Side-chain replacements in a minibinder designed against Cmr5

The target is the bacterial CRISPR type III-B/RAMP module-associated protein Cmr5: MNKIKTLNQERASFVLSKIEEVKTKGKKYQEKFKTNAKRLSSLIISNGLLPTLAFLKSSSDRKPVYDVLDEWLKNKRFCQNDALAELLNSDAVKLRLVTMEALEFANWLKRIVEVEMEK

The starting design is a 78-residue minibinder: DDDDDEEYFKGIEEKVKKFYKILMDMMGPQEAIDFLADFLQKNPNSPEAKKWLKVLVAFLKKAYGKDWKKYFKELARQ

Predicted starting complex, target first:
């Protein structure tokens, strides 16, 4: 079996691992994670990536979703440091490319959350 | 109403069907097989390992039909 992995395989694997981790947390943590994870794509589409990152980072209830997205962007080398701080200082081309990836990731997060964390 | 066991098994099958559909839609059978084999290898003690194995078997049957067990054994050797 060849070990070359597609980006979708990587997105799905990362999301599943994070959701399994979230499932070890308390019920309130899980409900807040679920609510904010399902909103991520629409927040980016409606407001852009930067306002969405600021919104997520600004509350302890939303911070876990910020951290998941931030870790993913570092893992894929779109960012080397905190995503909000780095992207505020980036040019428009980089911000556009990272926004496209954030949207792909957000779609995977939403769909898996809907299966794994819904009744 | 002694449906507790039936409801439990229906719940597992519903999640298996939903994941099969998601993975078929977003990556297709060969990509899904590779993904599930790798995920199970890296997470052997997942409390949901039975669910993931069922999804993997469903994709192996889709991709290889009657030969699916041969390919399952090949994956297990990795």
């Amino acid at each position: 079996m060849n070990k070359i992995k597609t980006l979708n395989q990587e997105r799905a694997s990362f999301v599943l691992s994070k959701i399994e981790e979230v499932k070890t947390k308390g019920k309130k943590y899980q409900e807040k994670f679920k609510t904010n994870a399902k909103r991520l794509s629409s927040l980016i589409i409606s407001n852009g990536l930067l306002p969405t990152l600021a919104f997520l980072k600004s509350s302890s209830d939303r911070k876990p979703v910020y951290d998941v997205l931030d870790e993913w962007l570092k893992n894929k080398r779109f960012c080397q440091n905190d995503a909000l701080a780095e992207l505020l200082n980036s040019d428009a081309v980089k911000l556009r490319l990272v926004t496209m990836e954030a949207l792909e990731f957000a779609n995977w997060l939403k769909r898996i959350v809907e299966v794994e964390m819904e009744k | 109403d002694d449906d507790d066991d039936e409801e439990y098994f229906k719940g597992i099958e519903e999640k298996v069907k939903k994941f099969y559909k998601i993975l078929m839609d977003m990556m297709g059978p060969q990509e899904a097989i590779d993904f599930l084999a790798d995920f199970l290898q890296k997470n052997p003690n997942s409390p949901e390992a039975k669910k993931w194995l069922k999804v993997l078997v469903a994709f192996l049957k889709k991709a290889y039909g009657k030969d699916w067990k041969k390919y399952f054994k090949e994956l297990a050797r990795q």

The site is a mostly helical face of Cmr5. Its nonpolar middle includes Ala12, Leu16, Trp108, Ile112 and Val115, and its charged residues include Lys5, Lys23, Arg111 and Glu116. In the starting design, binder helix 2 lies along target Trp108, Arg111 and Val115, helix 3 follows the target from Lys5 to Leu16, and helix 4 reaches target Leu16, Lys23 and Glu116. All structures and outcomes here are computed predictions, not measurements. Each variant is compared with the parent sequence, meaning the best design up to that point.

The variant combining I22R and F35M has a lower predicted affinity for the target than the parent sequence. In the parent, Ile22 on helix 2 rests against target Arg111 and Val115, while Phe35 on helix 3 covers target Gln9, Ala12, Ser13 and Leu16. The variant cannot be placed reliably on Cmr5, so its contacts are unknown. An arginine could repel target Arg111, and methionine lacks the broad face of a ring, but the two effects cannot be separated.

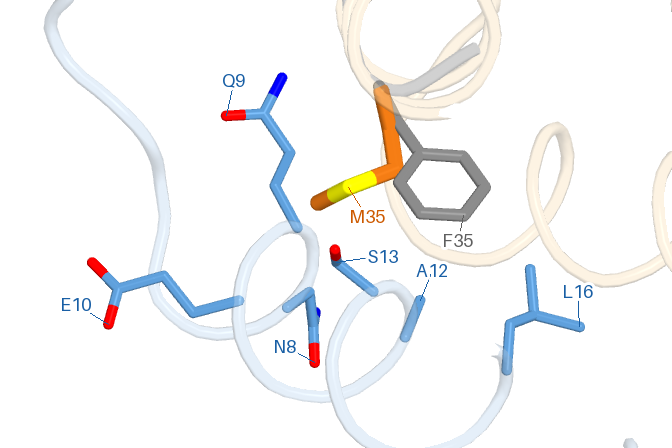
F35M is overlaid on the parent's pose near target Gln9, Ala12, Ser13 and Leu16, with the old side chain gray, the new one orange and target residues blue. These views use one predicted model apiece and draw its polar contacts as dashes; the text counts only contacts that most of the models share.

F19L together with F35N gives a worse predicted binder. The parent's Phe19, on helix 2, touches target Leu16, Ile112, Val115 and Glu116, and its Phe35 also meets target Leu16. No dependable complex emerges for the variant. Exchanging two rings for a smaller leucine and a polar asparagine plausibly leaves the nonpolar middle of the site poorly covered, though either replacement could be responsible.

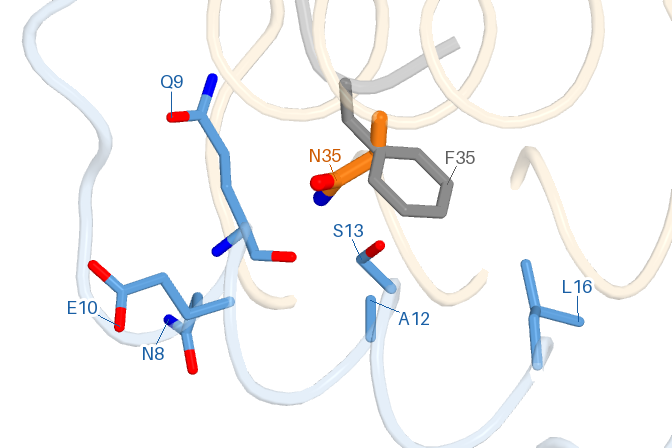
F35N is shown on the parent's pose with target Gln9, Ala12, Ser13 and Leu16.

The M27I variant is predicted to bind less strongly. Binder Met27 lies in the loop after helix 2 and nestles against target Asn8, Gln9 and Trp108; with isoleucine, the binding geometry becomes uncertain. Both side chains are hydrophobic, which suggests that shape matters here. A long, flexible methionine may reach into a space that the shorter, β-branched isoleucine cannot fill.

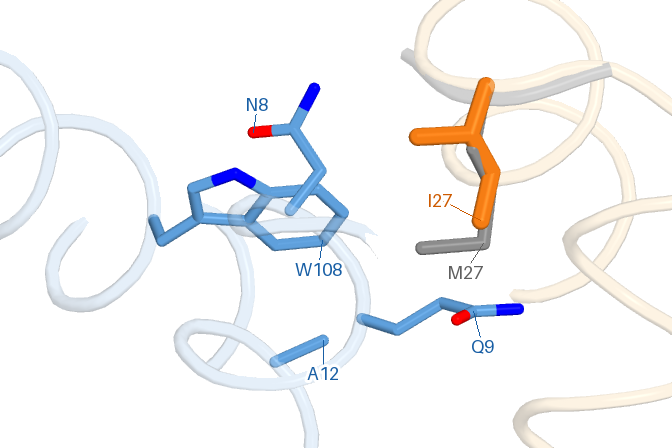
M27I is overlaid on the parent's pose beside target Asn8, Gln9, Ala12 and Trp108.

For the D25S variant, modelled binding to the target deteriorates. Asp25 on binder helix 2 forms a salt bridge with target Arg111, whereas the serine variant has no well-defined position on the target. Serine is short and uncharged, and as this is the only replacement, loss of the charge pair is a reasonable explanation.

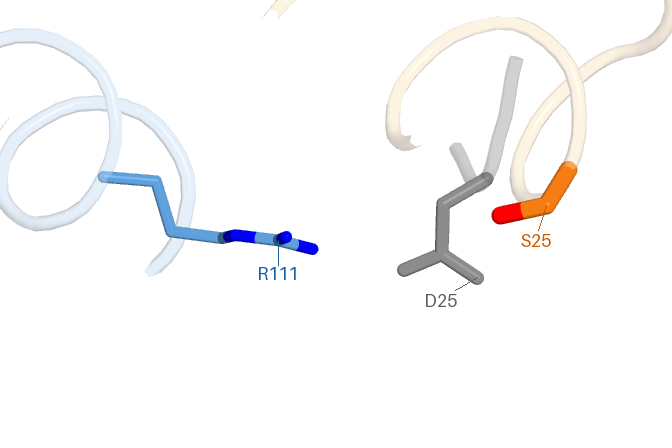
D25S is shown on the parent's pose next to target Arg111.

The computed verdict on the F35R variant is detrimental. Binder Phe35 spans target Gln9, Ala12, Ser13 and Leu16, and no trustworthy arrangement is found with arginine in its place. This variant isolates position 35, and it suggests that a flexible, charged side chain is a poor substitute for a flat nonpolar ring over alanine and leucine.

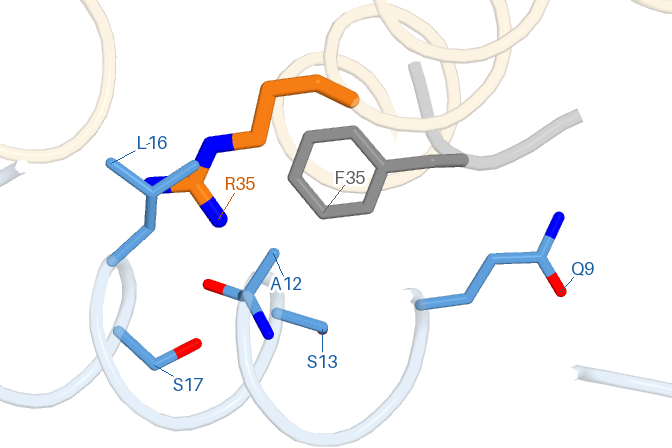
F35R is overlaid on the parent's pose with target Gln9, Ala12, Ser13, Leu16 and Ser17.

In silico, the affinity of the variant with L23S and F35I declines relative to the parent sequence. Leu23 on binder helix 2 ordinarily leans on target Trp108, and binder Phe35 on the target stretch from Gln9 to Leu16. The variant's placement is too uncertain to assign new contacts. Both replacements remove nonpolar surface, and either may contribute. The starting design remains the parent.

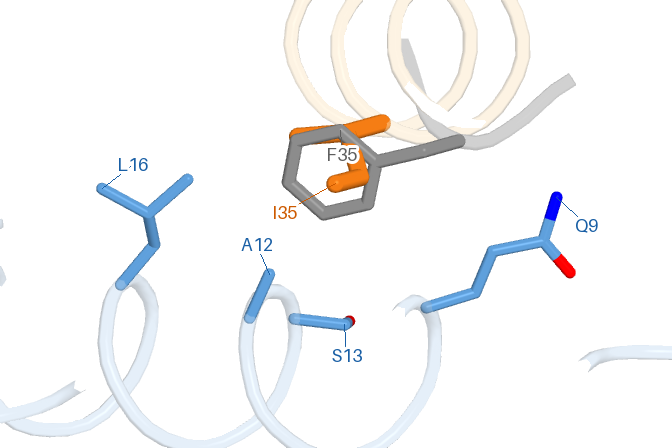
F35I is shown on the parent's pose against target Gln9, Ala12, Ser13 and Leu16.

Variant E48K has a far higher predicted affinity than the parent sequence. Glu48 on binder helix 4 pairs with target Lys23 but sits close to the like-charged target Glu116. Lysine reverses this arrangement, forming salt bridges with target Glu20 and Glu116 while lying near target Lys23. The balance of charges appears better, even though binder Phe19 and Phe39 lose touch with target Leu16 and a backbone hydrogen bond between binder Glu31 and target Gln9 disappears. E48K is carried forward.

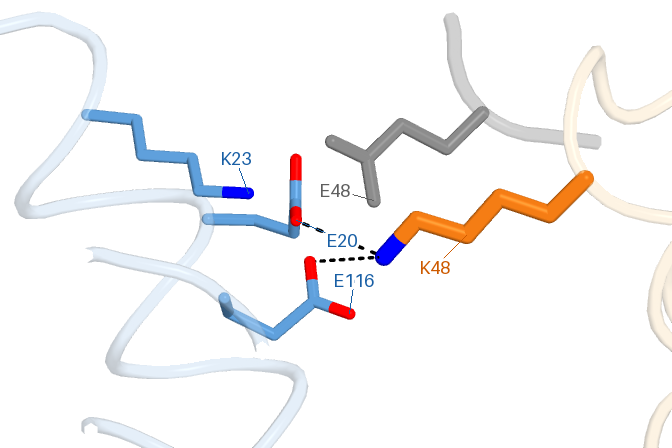
E48K is shown with target Glu20, Lys23 and Glu116.

I12L together with I22T gives a better predicted binder. Binder position 12 lies in a loop and makes no lasting contact with the target as either residue. At binder position 22, isoleucine rests on target Arg111 and Val115, whereas threonine both lies against Arg111 and hydrogen bonds to it. A small hydroxyl-bearing side chain may suit this polar neighbour, but an indirect contribution from I12L cannot be excluded. Both replacements enter the parent sequence.

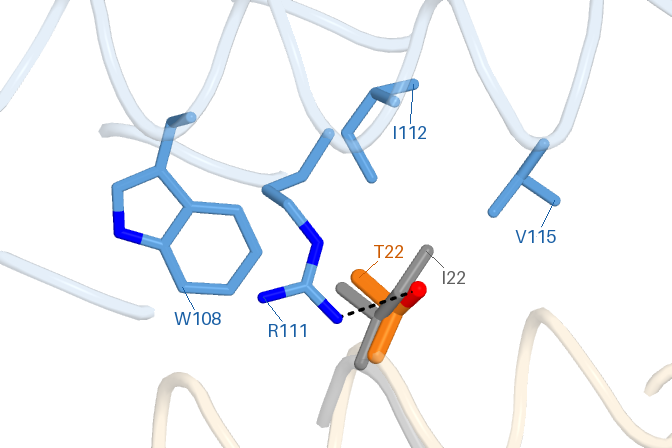
I22T is shown with target Trp108, Arg111, Ile112 and Val115.

The variant with K18I and M26Y is expected to bind far less strongly. On the parent's helix 2, Lys18 touches target Glu114 and Val115 and hydrogen bonds to the Glu114 backbone. Binder Met26 fits against target Asn107, Trp108 and Arg111, with a backbone hydrogen bond to target Asn8. Neither new residue can be located with confidence. Isoleucine lacks lysine's hydrogen-bonding amine, and tyrosine may be too bulky and rigid for the methionine's space, but the share of each is unknown.

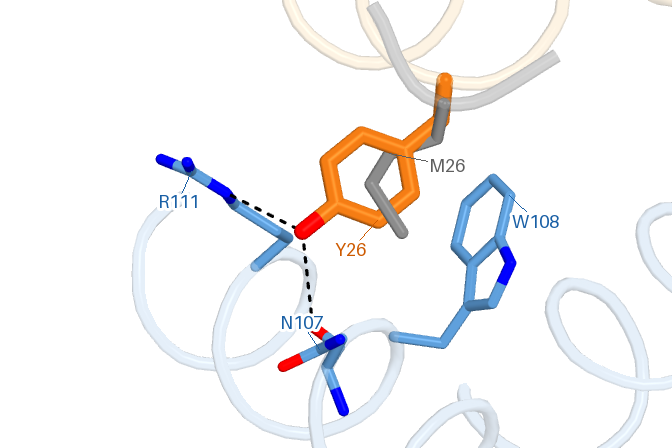
M26Y is shown with target Asn107, Trp108 and Arg111.

For the variant with D25F and F35I, predicted binding deteriorates. The binder adopts a different pose, in which its Ile35 meets target Lys57, Ser58 and Leu84 instead of the patch around target Ala12 and Leu16 that Phe35 covers. Binder Phe25 finds no consistent partner, and the salt bridge to target Arg111 is gone. The shift may reflect the loss of two anchors at once, and the parent is retained.

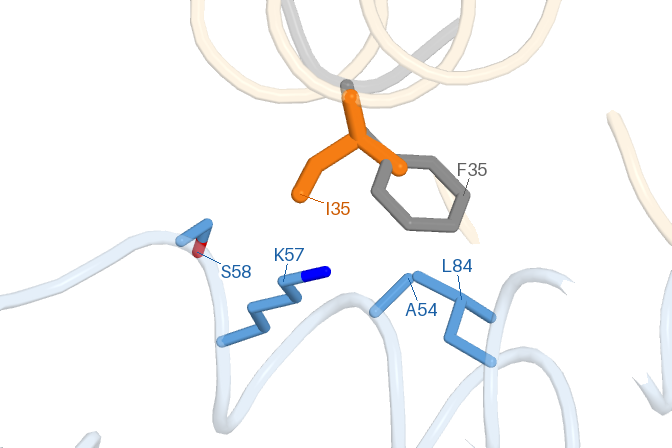
F35I is shown with target Ala54, Lys57, Ser58 and Leu84, with the parent binder overlaid on the variant's pose.

The computed verdict on the Q41R variant is that the replacement is essentially inconsequential. Position 41 on binder helix 3 does not steadily engage the target as glutamine or as arginine, which may be why it tolerates an added charge. The backbone hydrogen bond between binder Glu31 and target Gln9 returns without evident benefit. The parent sequence is unchanged.

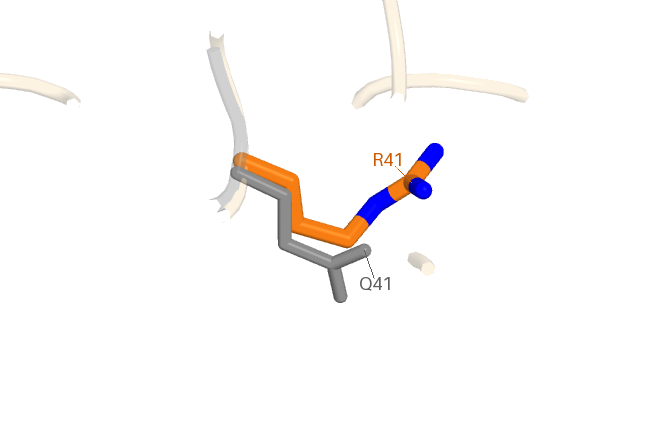
Q41R is shown with no target residue close enough to be drawn.

In silico, the L23R variant's affinity declines sharply relative to the parent sequence. Binder Leu23 lies against target Trp108, and the arginine variant yields no credible binding geometry. Burying a charge beside a large aromatic side chain in a nonpolar patch would cost favorable interactions with water. A need for hydrophobicity here also fits the earlier variant containing L23S, although that one had a second replacement.

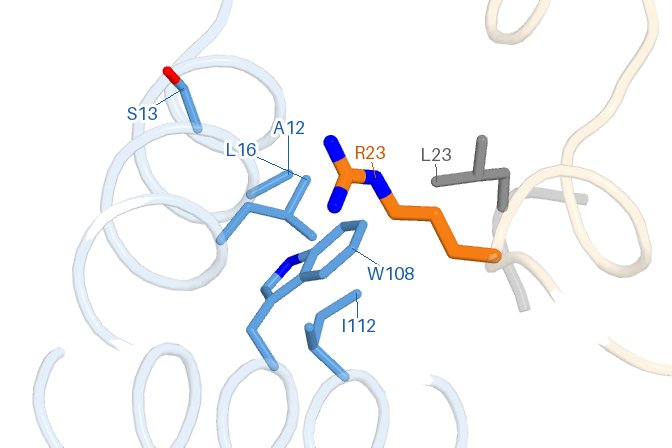
L23R is overlaid on the parent's pose among target Ala12, Ser13, Leu16, Trp108 and Ile112.

The variant combining D25R and W52I has a far lower predicted affinity than the parent sequence. In the parent, Asp25 pairs with target Arg111, and Trp52 on helix 4 covers target Leu16. The variant's complex is too uncertain to describe. Arginine would turn an attraction into a repulsion, and isoleucine offers much less surface than tryptophan, so both replacements may be costly.

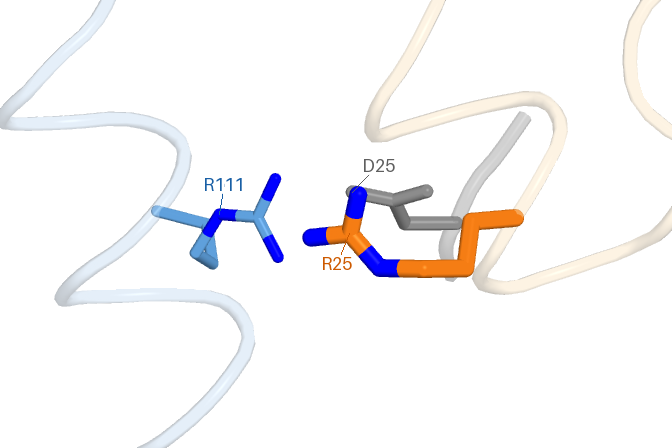
D25R is shown on the parent's pose beside target Arg111.

F35Y gives a much worse predicted binder. Phe35 of the parent sits over target Gln9, Ala12, Ser13 and Leu16, yet adding a single hydroxyl leaves the binder without a reliable placement. The ring may fit so closely that the hydroxyl has neither room nor a hydrogen-bonding partner. Aromatic character alone does not seem to be enough.

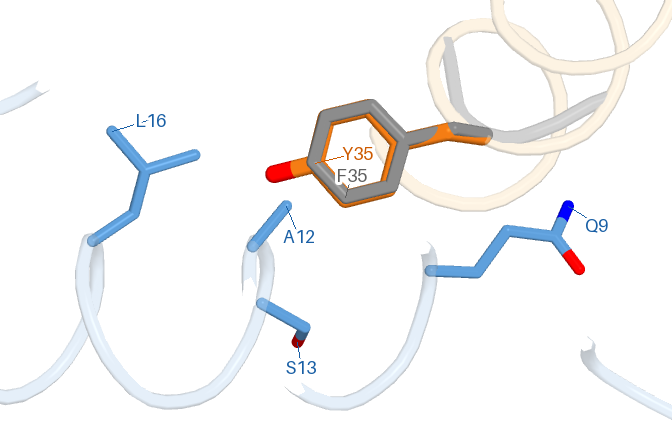
F35Y is overlaid on the parent's pose near target Gln9, Ala12, Ser13 and Leu16.

The variant with Q41R and K48Q is predicted to bind more strongly. Binder Arg41 again has no steady partner. Binder Lys48 forms salt bridges with target Glu20 and Glu116 but lies near target Lys23, whereas Gln48 only grazes these residues. Elsewhere, binder Phe39 gains contact with target Leu16 and Ser17, and binder Lys51 approaches the like-charged target Lys23. Binder Lys18 and Phe35 part from target Glu114 and Gln9, respectively, and binder Met26 loses its backbone hydrogen bond to target Asn8.

Because Q41R alone changes little in the same parent, K48Q is the likelier cause, although the two could act together. Glutamate and lysine each face a like charge in this mixed patch, so a neutral glutamine may gain more by avoiding repulsion than it loses in salt bridges. Both replacements are carried forward.

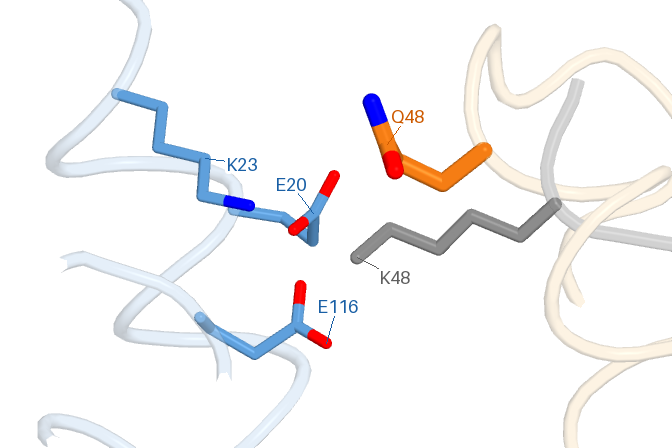
K48Q is shown with target Glu20, Lys23 and Glu116.

For the variant with M24K and F72Y, modelled binding deteriorates. Neither position 24 on binder helix 2 nor position 72 on helix 5 contacts the target consistently, before or after replacement, though binder Phe35 loses its contact with target Leu16. Contacts at the replaced positions do not explain the result; more polar residues may disturb the binder's own packing. Neither replacement is kept.

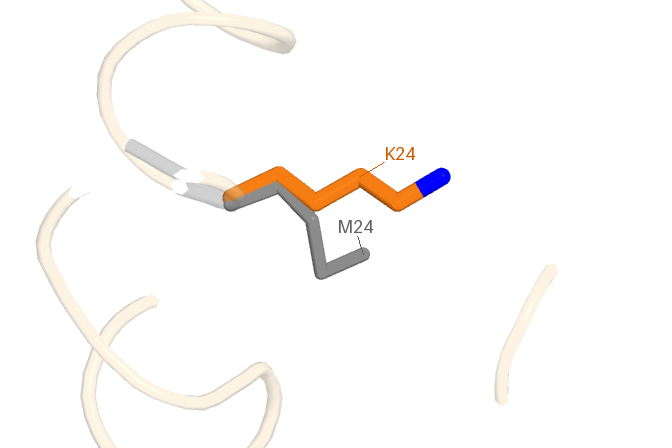
M24K is shown with no target residue near enough to be drawn.

The best design carries I12L, I22T, Q41R and E48Q relative to the start. It is predicted to bind far better than the starting design, and its interface is modelled with confidence.

Its sequence is: DDDDDEEYFKGLEEKVKKFYKTLMDMMGPQEAIDFLADFLRKNPNSPQAKKWLKVLVAFLKKAYGKDWKKYFKELARQ

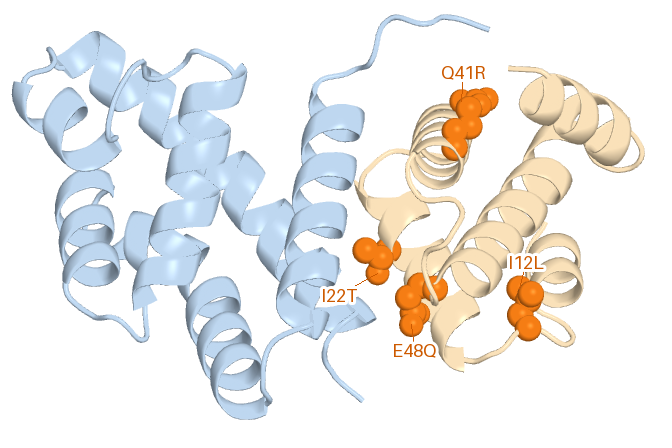
The whole final complex is shown with the target pale blue, the binder pale orange and the side chains that differ from the start as orange spheres.

The predictions favor a binder with closely fitted nonpolar side chains over the middle of this site. The clearest cases are phenylalanine at binder position 35 over target Ala12, Ser13 and Leu16, leucine at 23 against target Trp108, and methionine at 27 against target Asn8, Gln9 and Trp108. Binder Phe19, Met26, Phe39 and Trp52 extend this surface, although no variant tests them singly. Near target Arg111, the predictions favor aspartate at binder position 25 and accommodate threonine at 22. Opposite the mixed charges of target Glu20, Lys23 and Glu116, they favor neutral glutamine at binder position 48, then lysine, with glutamate last. They disfavor a charge at binder position 23 or 35, a hydroxyl on the ring at 35, β-branched isoleucine at 27, and loss of the acidic side chain at 25.